A methionine on one of the target's helices faces the starting binder, which packs phenylalanines and a valine against it. The target is a putative sterol carrier protein from Clostridia, possibly just one domain of it, and the binder is a nanobody. Every complex here is a model, and every binding outcome is computed rather than measured.

Target sequence: MSVKEEIYSFCEKMNTDPGHMEDKDLTFQVNLKESGPIQMVIKDAQITVYEDCPHTPELTLTISDDDYSKLLKNQLNTTVGLMTGKVKVDRVDKALRLLEVVKQYY

Starting binder: QVQLVESGGGSVQAGGSLRLSCAASGSNASSYNKAWFRQAPGKGREGVAVILDRTYYADAVKGRFTISQDNAKNTLYLQMNSLKPEDTAMYYCAAFKVEYDPNSGNMWITELYWGQGTQVTVSS

Predicted structure:
């Protein structure tokens, strides 16, 4: 399963149980080092994937495909990843807020 | 509350060295994990080095930078050798706590404080 397929699968799971996304509106972009950029929008307790990245993101992450796959599976040490630049973010506080939402779906 | 004050930044030519300091104060400041981040103009803030169970470094600085601390002085250090123009950035000290998740082995950041930063400029 490609990392993009994993992203769609994870987002589908989030939309099936959307309560954890209430009041969590955020446009974020993941710049996958191998597969290129992909954008997600959390709005009104729904998450939508945009492969053409049509919006200005509030949060941008840069990460390898393999590491993002591990992150989605709760197999990445996100603290070490952040502290060593393995996961690069432009807004650390927003990244931590997003991670609080994501971890509810593991 | 934890307060962090960085110092030691400046301008150097490529190949030079600088040593950054971060003085930590406040209630229980010594109990916090500490790290260095940096942010270049127009770019995101990225981790550089951290002290946890051991030291960890960004690949770009391995072998050139050394993180250390003096617990008696509540002071974190970053020794930066063989500096390159790409190291030009505002450098920030961070203090944080984690919650360990034994099921996944992940550590979740639960508190995070930043200093004001100190500028490092490396000219070619």

Numbering is sequential along each chain, not by an antibody scheme. At the start, the binder's framework, CDR2 and CDR3 surround target Met83, and CDR3 also reaches target Thr78, Thr79, Leu96 and Leu99. Each step changes the incumbent, the best design so far, and is compared with it.

## Step 1: Asp59Asn and Gly105Asn

The predicted effect of Asp59Asn with Gly105Asn on binding is favorable. In CDR2, position 59 only grazes target Thr84 before and after. In CDR3, Asn105 makes a backbone hydrogen bond to target Asn77, which glycine merely brushed, and binder Asp101 gains a bond to target Asn74. Neither replacement can be credited alone, and both carry forward.

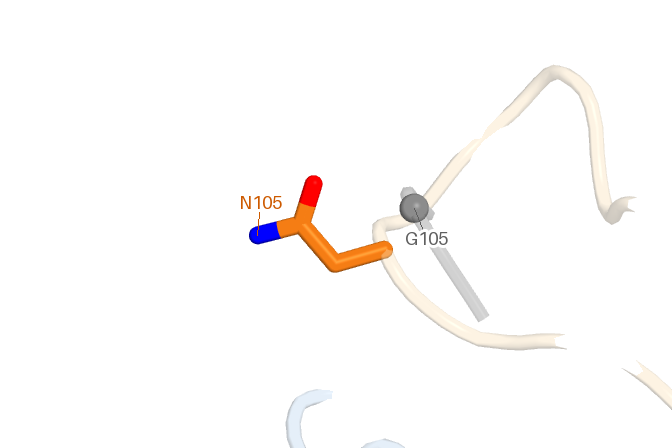
Gly105Asn, with the old side chain in gray and the new in orange; target residues, blue in close-ups, are too distant to be drawn here. Only one of the repeated predictions is pictured each time, with dashes for its possible hydrogen bonds; the discussion ignores those that don't recur across predictions.

## Step 2: Asn106Lys

For Asn106Lys in CDR3, the computed call is much weaker binding. Asparagine hydrogen-bonds to target Asn74 and Thr78 and to the backbone of Leu76 and Thr78. Lysine loses the Thr78 bonds, and binder Asp101, Ser104 and Asn105 lose their bonds too. A long, charged side chain probably cannot fit where the compact amide does. The incumbent stays.

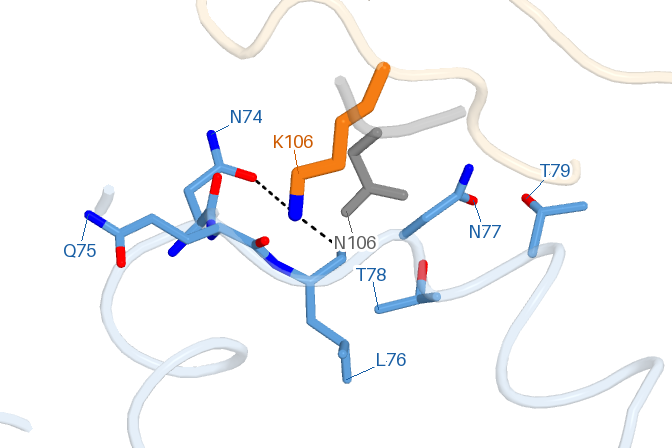
Asn106Lys beside the target stretch from Asn74 to Thr79.

## Step 3: Trp108Val

The Trp108Val replacement in CDR3 is predicted to compromise affinity severely. Tryptophan lies against target Leu99, Lys103 and Tyr106. With valine, modelling finds no reliable binding arrangement, so there are no new contacts to compare. Valine may be too short to reach this surface, and it is dropped.

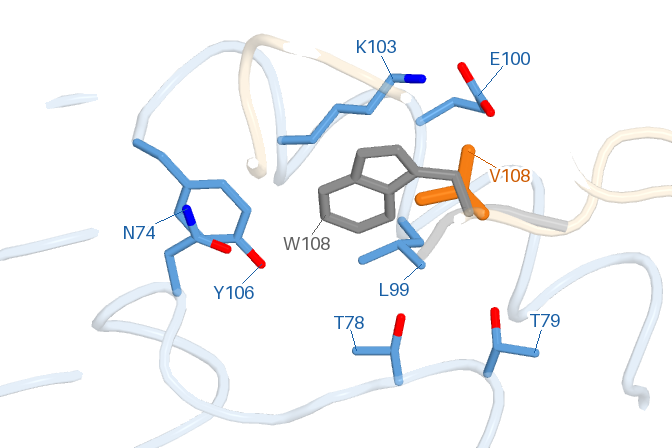
Trp108Val with target Leu99, Lys103 and Tyr106.

## Step 4: Met107Pro and Trp108Tyr

With Met107Pro and Trp108Tyr, modelled binding comes out about equal to the incumbent's. Proline keeps methionine's packing on target Asn77 and Thr79 and the backbone bond to Thr79. Tyrosine still covers target Leu99 and Lys103, giving up Tyr106 but bonding to Asn74. Binder Asp101, Ser104 and Asn105 lose their hydrogen bonds. Neither replacement is kept.

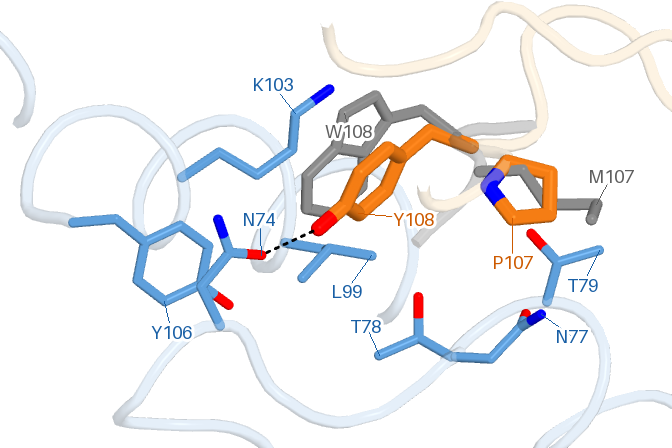
Met107Pro and Trp108Tyr near target Asn74, Asn77, Thr79, Leu99 and Lys103.

## Step 5: Asn105Val

With Asn105Val, the binder's predicted hold on the target tightens. Both residues make the same backbone bond to target Asn77, so the contacts do not explain the gain. Valine's branching next to the backbone may help steady the loop. Val105 joins the incumbent.

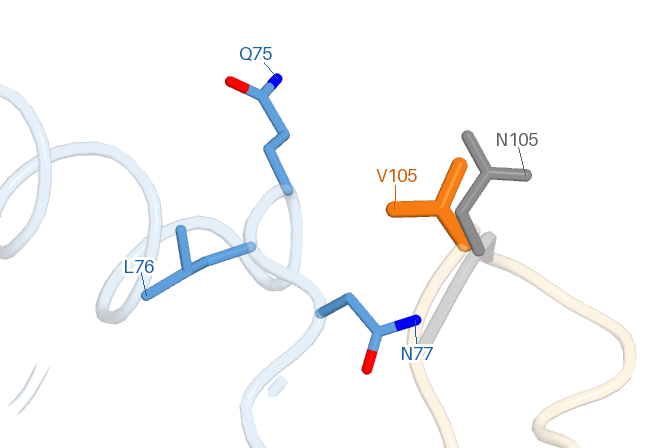
Asn105Val beside target Gln75, Leu76 and Asn77.

## Step 6: Phe96Met

Phe96Met in CDR3, compared with the incumbent, is predicted to enhance affinity. Phenylalanine packs against target Met83, whereas the new methionine only skims target Thr79. Binder Ala35 now meets Met83, while binder Val48 loses its backbone bond to that residue, and Ala58 and Met107 lose some packing. A slimmer, flexible side chain may let Met83 settle more comfortably. Met96 carries forward.

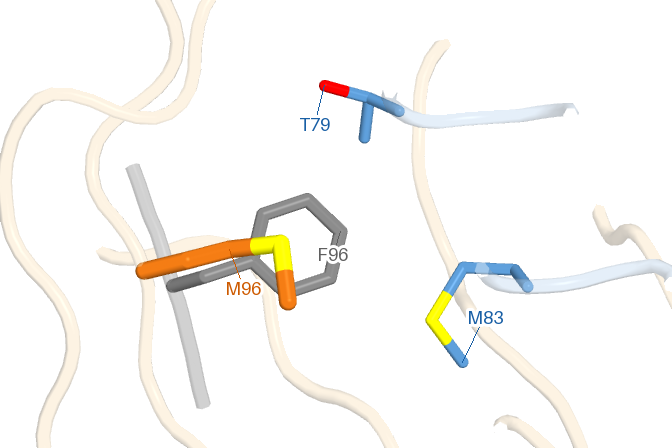
Phe96Met near target Thr79 and Met83.

## Step 7: Ala58Thr

The computed effect of Ala58Thr in CDR2 is about neutral. Alanine scarcely reaches target Met83 and Thr84. Threonine packs on Thr84 and bonds to the backbone of both. Such bonds may largely replace bonds to water, which would explain the lack of gain. Ala58 stays.

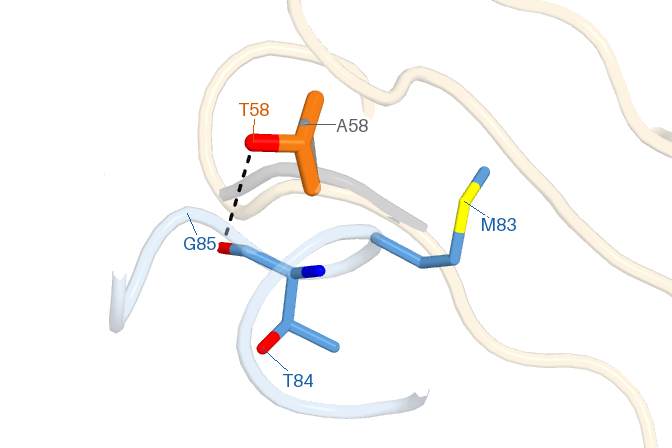
Ala58Thr with target Met83, Thr84 and Gly85.

## Step 8: Met96Asn and Ile109His

For Met96Asn with Ile109His, the predicted call is far weaker binding. In the incumbent, Met96 skims target Thr79, and Ile109 in CDR3 packs against target Thr79 and Leu96. The variant yields no trustworthy complex. Polar groups probably suit this largely nonpolar patch poorly, though either replacement could be responsible. Both are dropped.

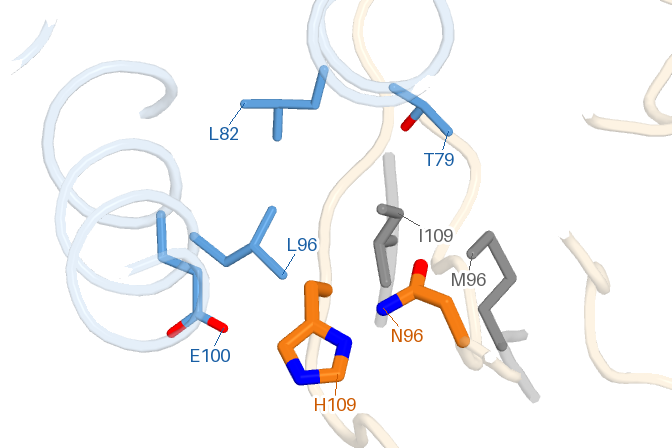
Ile109His and Met96Asn near target Thr79, Leu82 and Leu96.

## Step 9: Trp108Tyr

The Trp108Tyr replacement, now alone, is expected to leave affinity about the same. As in step 4, the smaller ring keeps target Leu99 and Lys103, loses Tyr106 and hydrogen-bonds to Asn74. The full tryptophan ring system appears dispensable, but the incumbent keeps it.

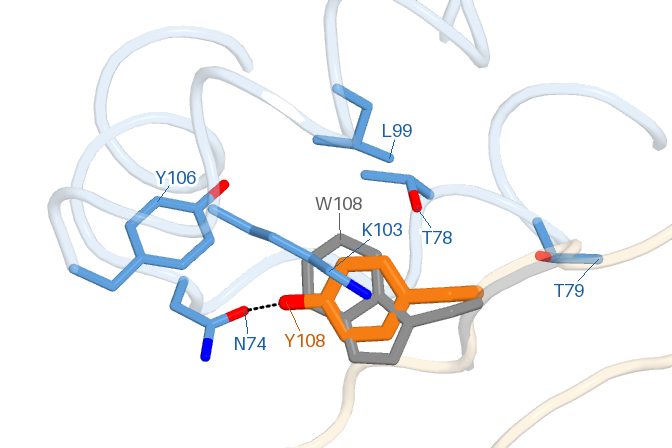
Trp108Tyr among target Asn74, Leu99, Lys103 and Tyr106.

## Step 10: Trp108Ile

With Trp108Ile, predicted binding comes out roughly level with the incumbent's. Isoleucine also keeps target Leu99 and Lys103 while losing Tyr106. Among other shifts, binder Glu99 gains a salt bridge to target Lys103, and binder Asn106 loses its bond to the target's Leu76 backbone. Reach seems to matter more than aromaticity, although isoleucine exceeds valine by only one carbon and the valine step used an earlier incumbent. Trp108 remains.

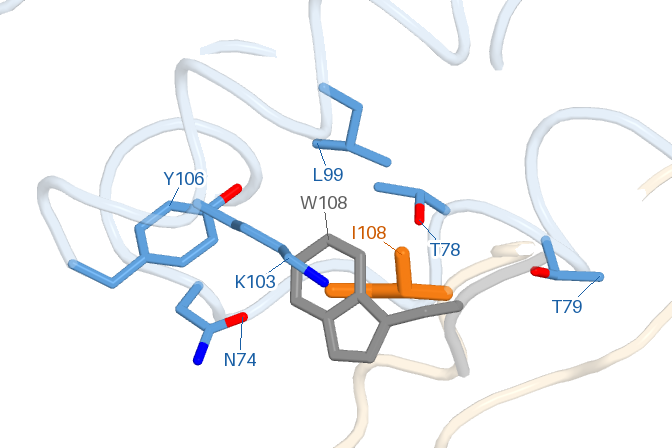
Trp108Ile with target Leu99, Lys103 and Tyr106.

## Step 11: Asn59Tyr

With Asn59Tyr, the binder's modelled hold is essentially unchanged. Asparagine grazes target Thr84, while tyrosine packs against it and forms a backbone-to-backbone bond. Binder Tyr56 loses its own packing on Thr84, so one contact may simply substitute for another. Asn59 stays.

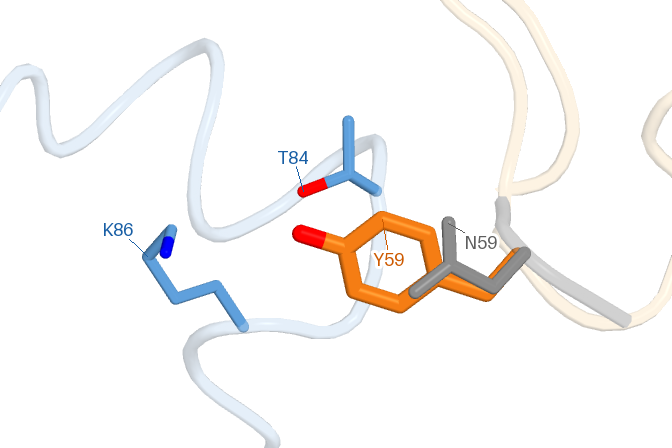
Asn59Tyr near target Thr84 and Lys86.

## Step 12: Asn106His and Met107Leu

Asn106His with Met107Leu is predicted to reduce affinity sharply. Histidine still bonds to target Asn74 and Thr78 and now touches Leu99, but loses asparagine's bonds to the Leu76 and Thr78 backbone. Leucine keeps the backbone bond to target Thr79 and packs there instead of on Asn77. Histidine is the likelier cause, since lysine also lost the Thr78 backbone bond, but this step cannot separate the pair. Neither is kept.

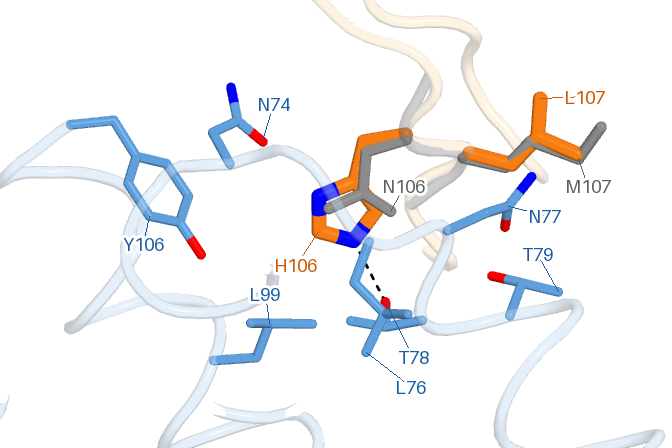
Asn106His and Met107Leu with target Asn74, Leu76, Asn77, Thr78 and Thr79.

## Step 13: Ala58Ser

The predicted effect of Ala58Ser is close to neutral. Serine packs on target Thr84, which alanine hardly reaches, and binder Asn59 gains a backbone bond to it. As with threonine, closer contact here seems to be worth little. The incumbent stands.

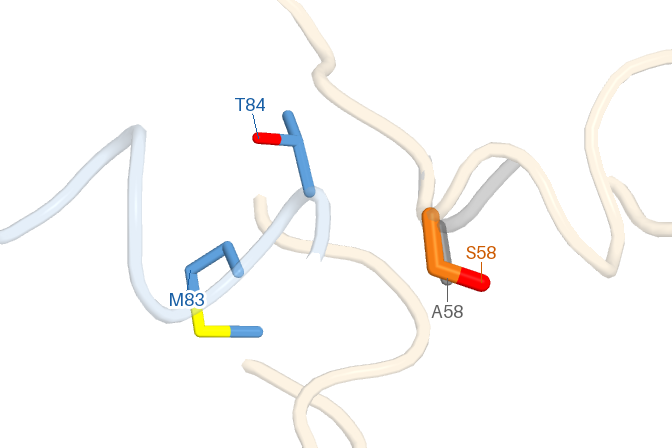
Ala58Ser beside target Met83 and Thr84.

## Step 14: Tyr57Ser and Met107Ser

For Tyr57Ser with Met107Ser, the computed call is little change in binding. Position 57 in CDR2 remains at the fringe of target Met83 and Thr84. Ser107 trades methionine's packing on target Asn77 for further hydrogen bonds along Asn77, Thr78 and Thr79. Binder Val98 gains packing while Ser104, Asn106 and Trp108 lose some, so gains and losses may cancel. Neither replacement carries forward.

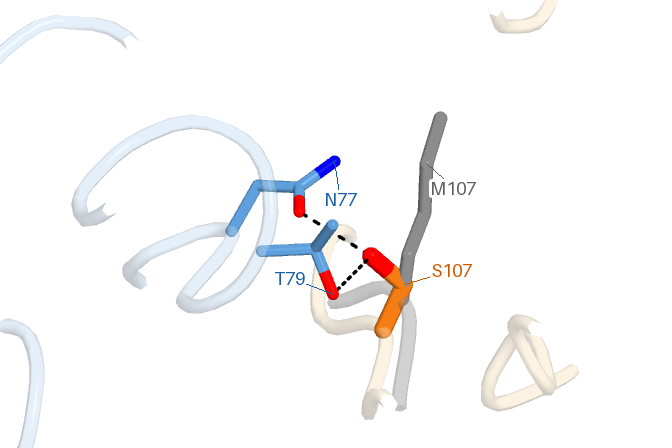
Met107Ser with target Asn77 and Thr79.

## Step 15: Leu52Tyr and Ser104Tyr

The Leu52Tyr and Ser104Tyr pair is predicted to compromise affinity heavily. In CDR2, Tyr52 packs on target Thr79, which leucine only brushed. In CDR3, Tyr104 still touches target Asn74 but lacks serine's hydrogen bond. Binder Ala35 and Val105 lose their packing on target Met83 and Leu76, respectively. Either bulky ring may push the binder out of position, and both are dropped.

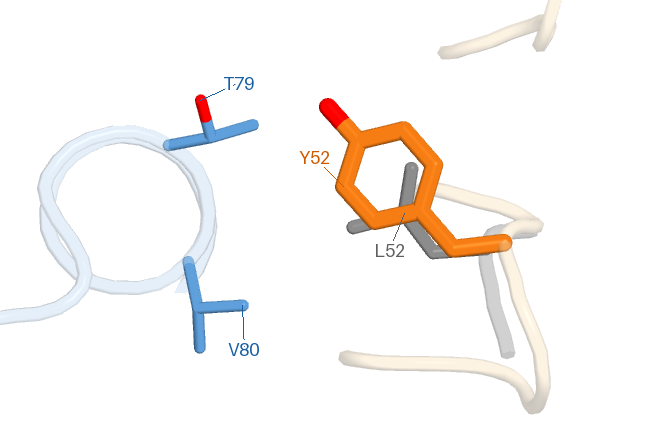
Leu52Tyr near target Thr79 and Val80.

## Step 16: Val105Thr

With Val105Thr, modelled binding comes out about the same as the incumbent's. Threonine keeps the backbone bond to target Asn77 but loses the packing on Gln75 and Leu76 that valine has in this incumbent. Binder Ser104 and Asn106 also lose some packing. The result suggests that the branched shape shared by valine and threonine counts for more than hydrophobicity. Val105 stays.

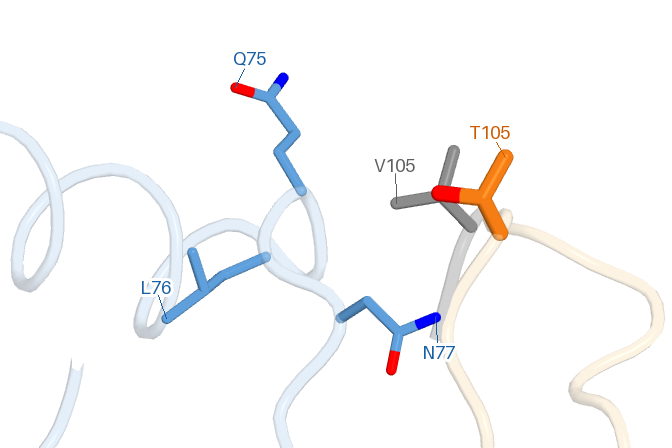
Val105Thr beside target Gln75, Leu76 and Asn77.

## What the predictions favor

The best design is the incumbent from step 6, differing from the start by Asp59Asn, Phe96Met and Gly105Val. It is predicted to bind far better than the starting binder, and its interface is modelled with confidence.

Final binder: QVQLVESGGGSVQAGGSLRLSCAASGSNASSYNKAWFRQAPGKGREGVAVILDRTYYANAVKGRFTISQDNAKNTLYLQMNSLKPEDTAMYYCAAMKVEYDPNSVNMWITELYWGQGTQVTVSS

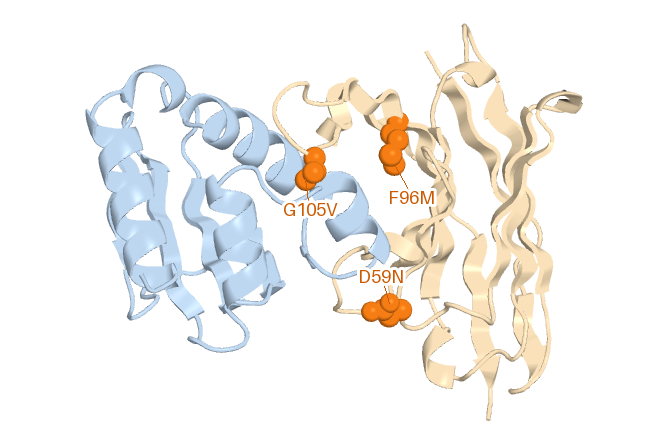
The final complex, with the target in pale blue, the binder in pale orange and the side chains that differ from the start as orange spheres.

The predictions favor nonpolar packing on the target's helices. Binder Ala35, Phe37 and Val50 surround target Met83, with methionine preferred to phenylalanine at nearby binder position 96. Binder Tyr56 covers target Val80 and Thr84, Ile109 meets Thr79 and Leu96, and Trp114 meets Val92. Binder position 108 needs to reach target Leu99 and Lys103, as tryptophan, tyrosine and isoleucine all do.

Along the target stretch from Asn74 to Thr79, the models favor closely fitted hydrogen bonds. These come from binder Asp101, Ser104 and especially Asn106, and from the backbone at 105 and 107. Valine or threonine suits 105, while 107 accepts proline or serine in the pairs tried. Extra contact with target Thr84 from binder positions 58 and 59 brings no predicted gain.

The replacements to avoid, on these predictions, are lysine at binder position 106 and valine at 108. The same goes for the pairs Met96Asn with Ile109His, Asn106His with Met107Leu, and Leu52Tyr with Ser104Tyr, whose members remain untested alone.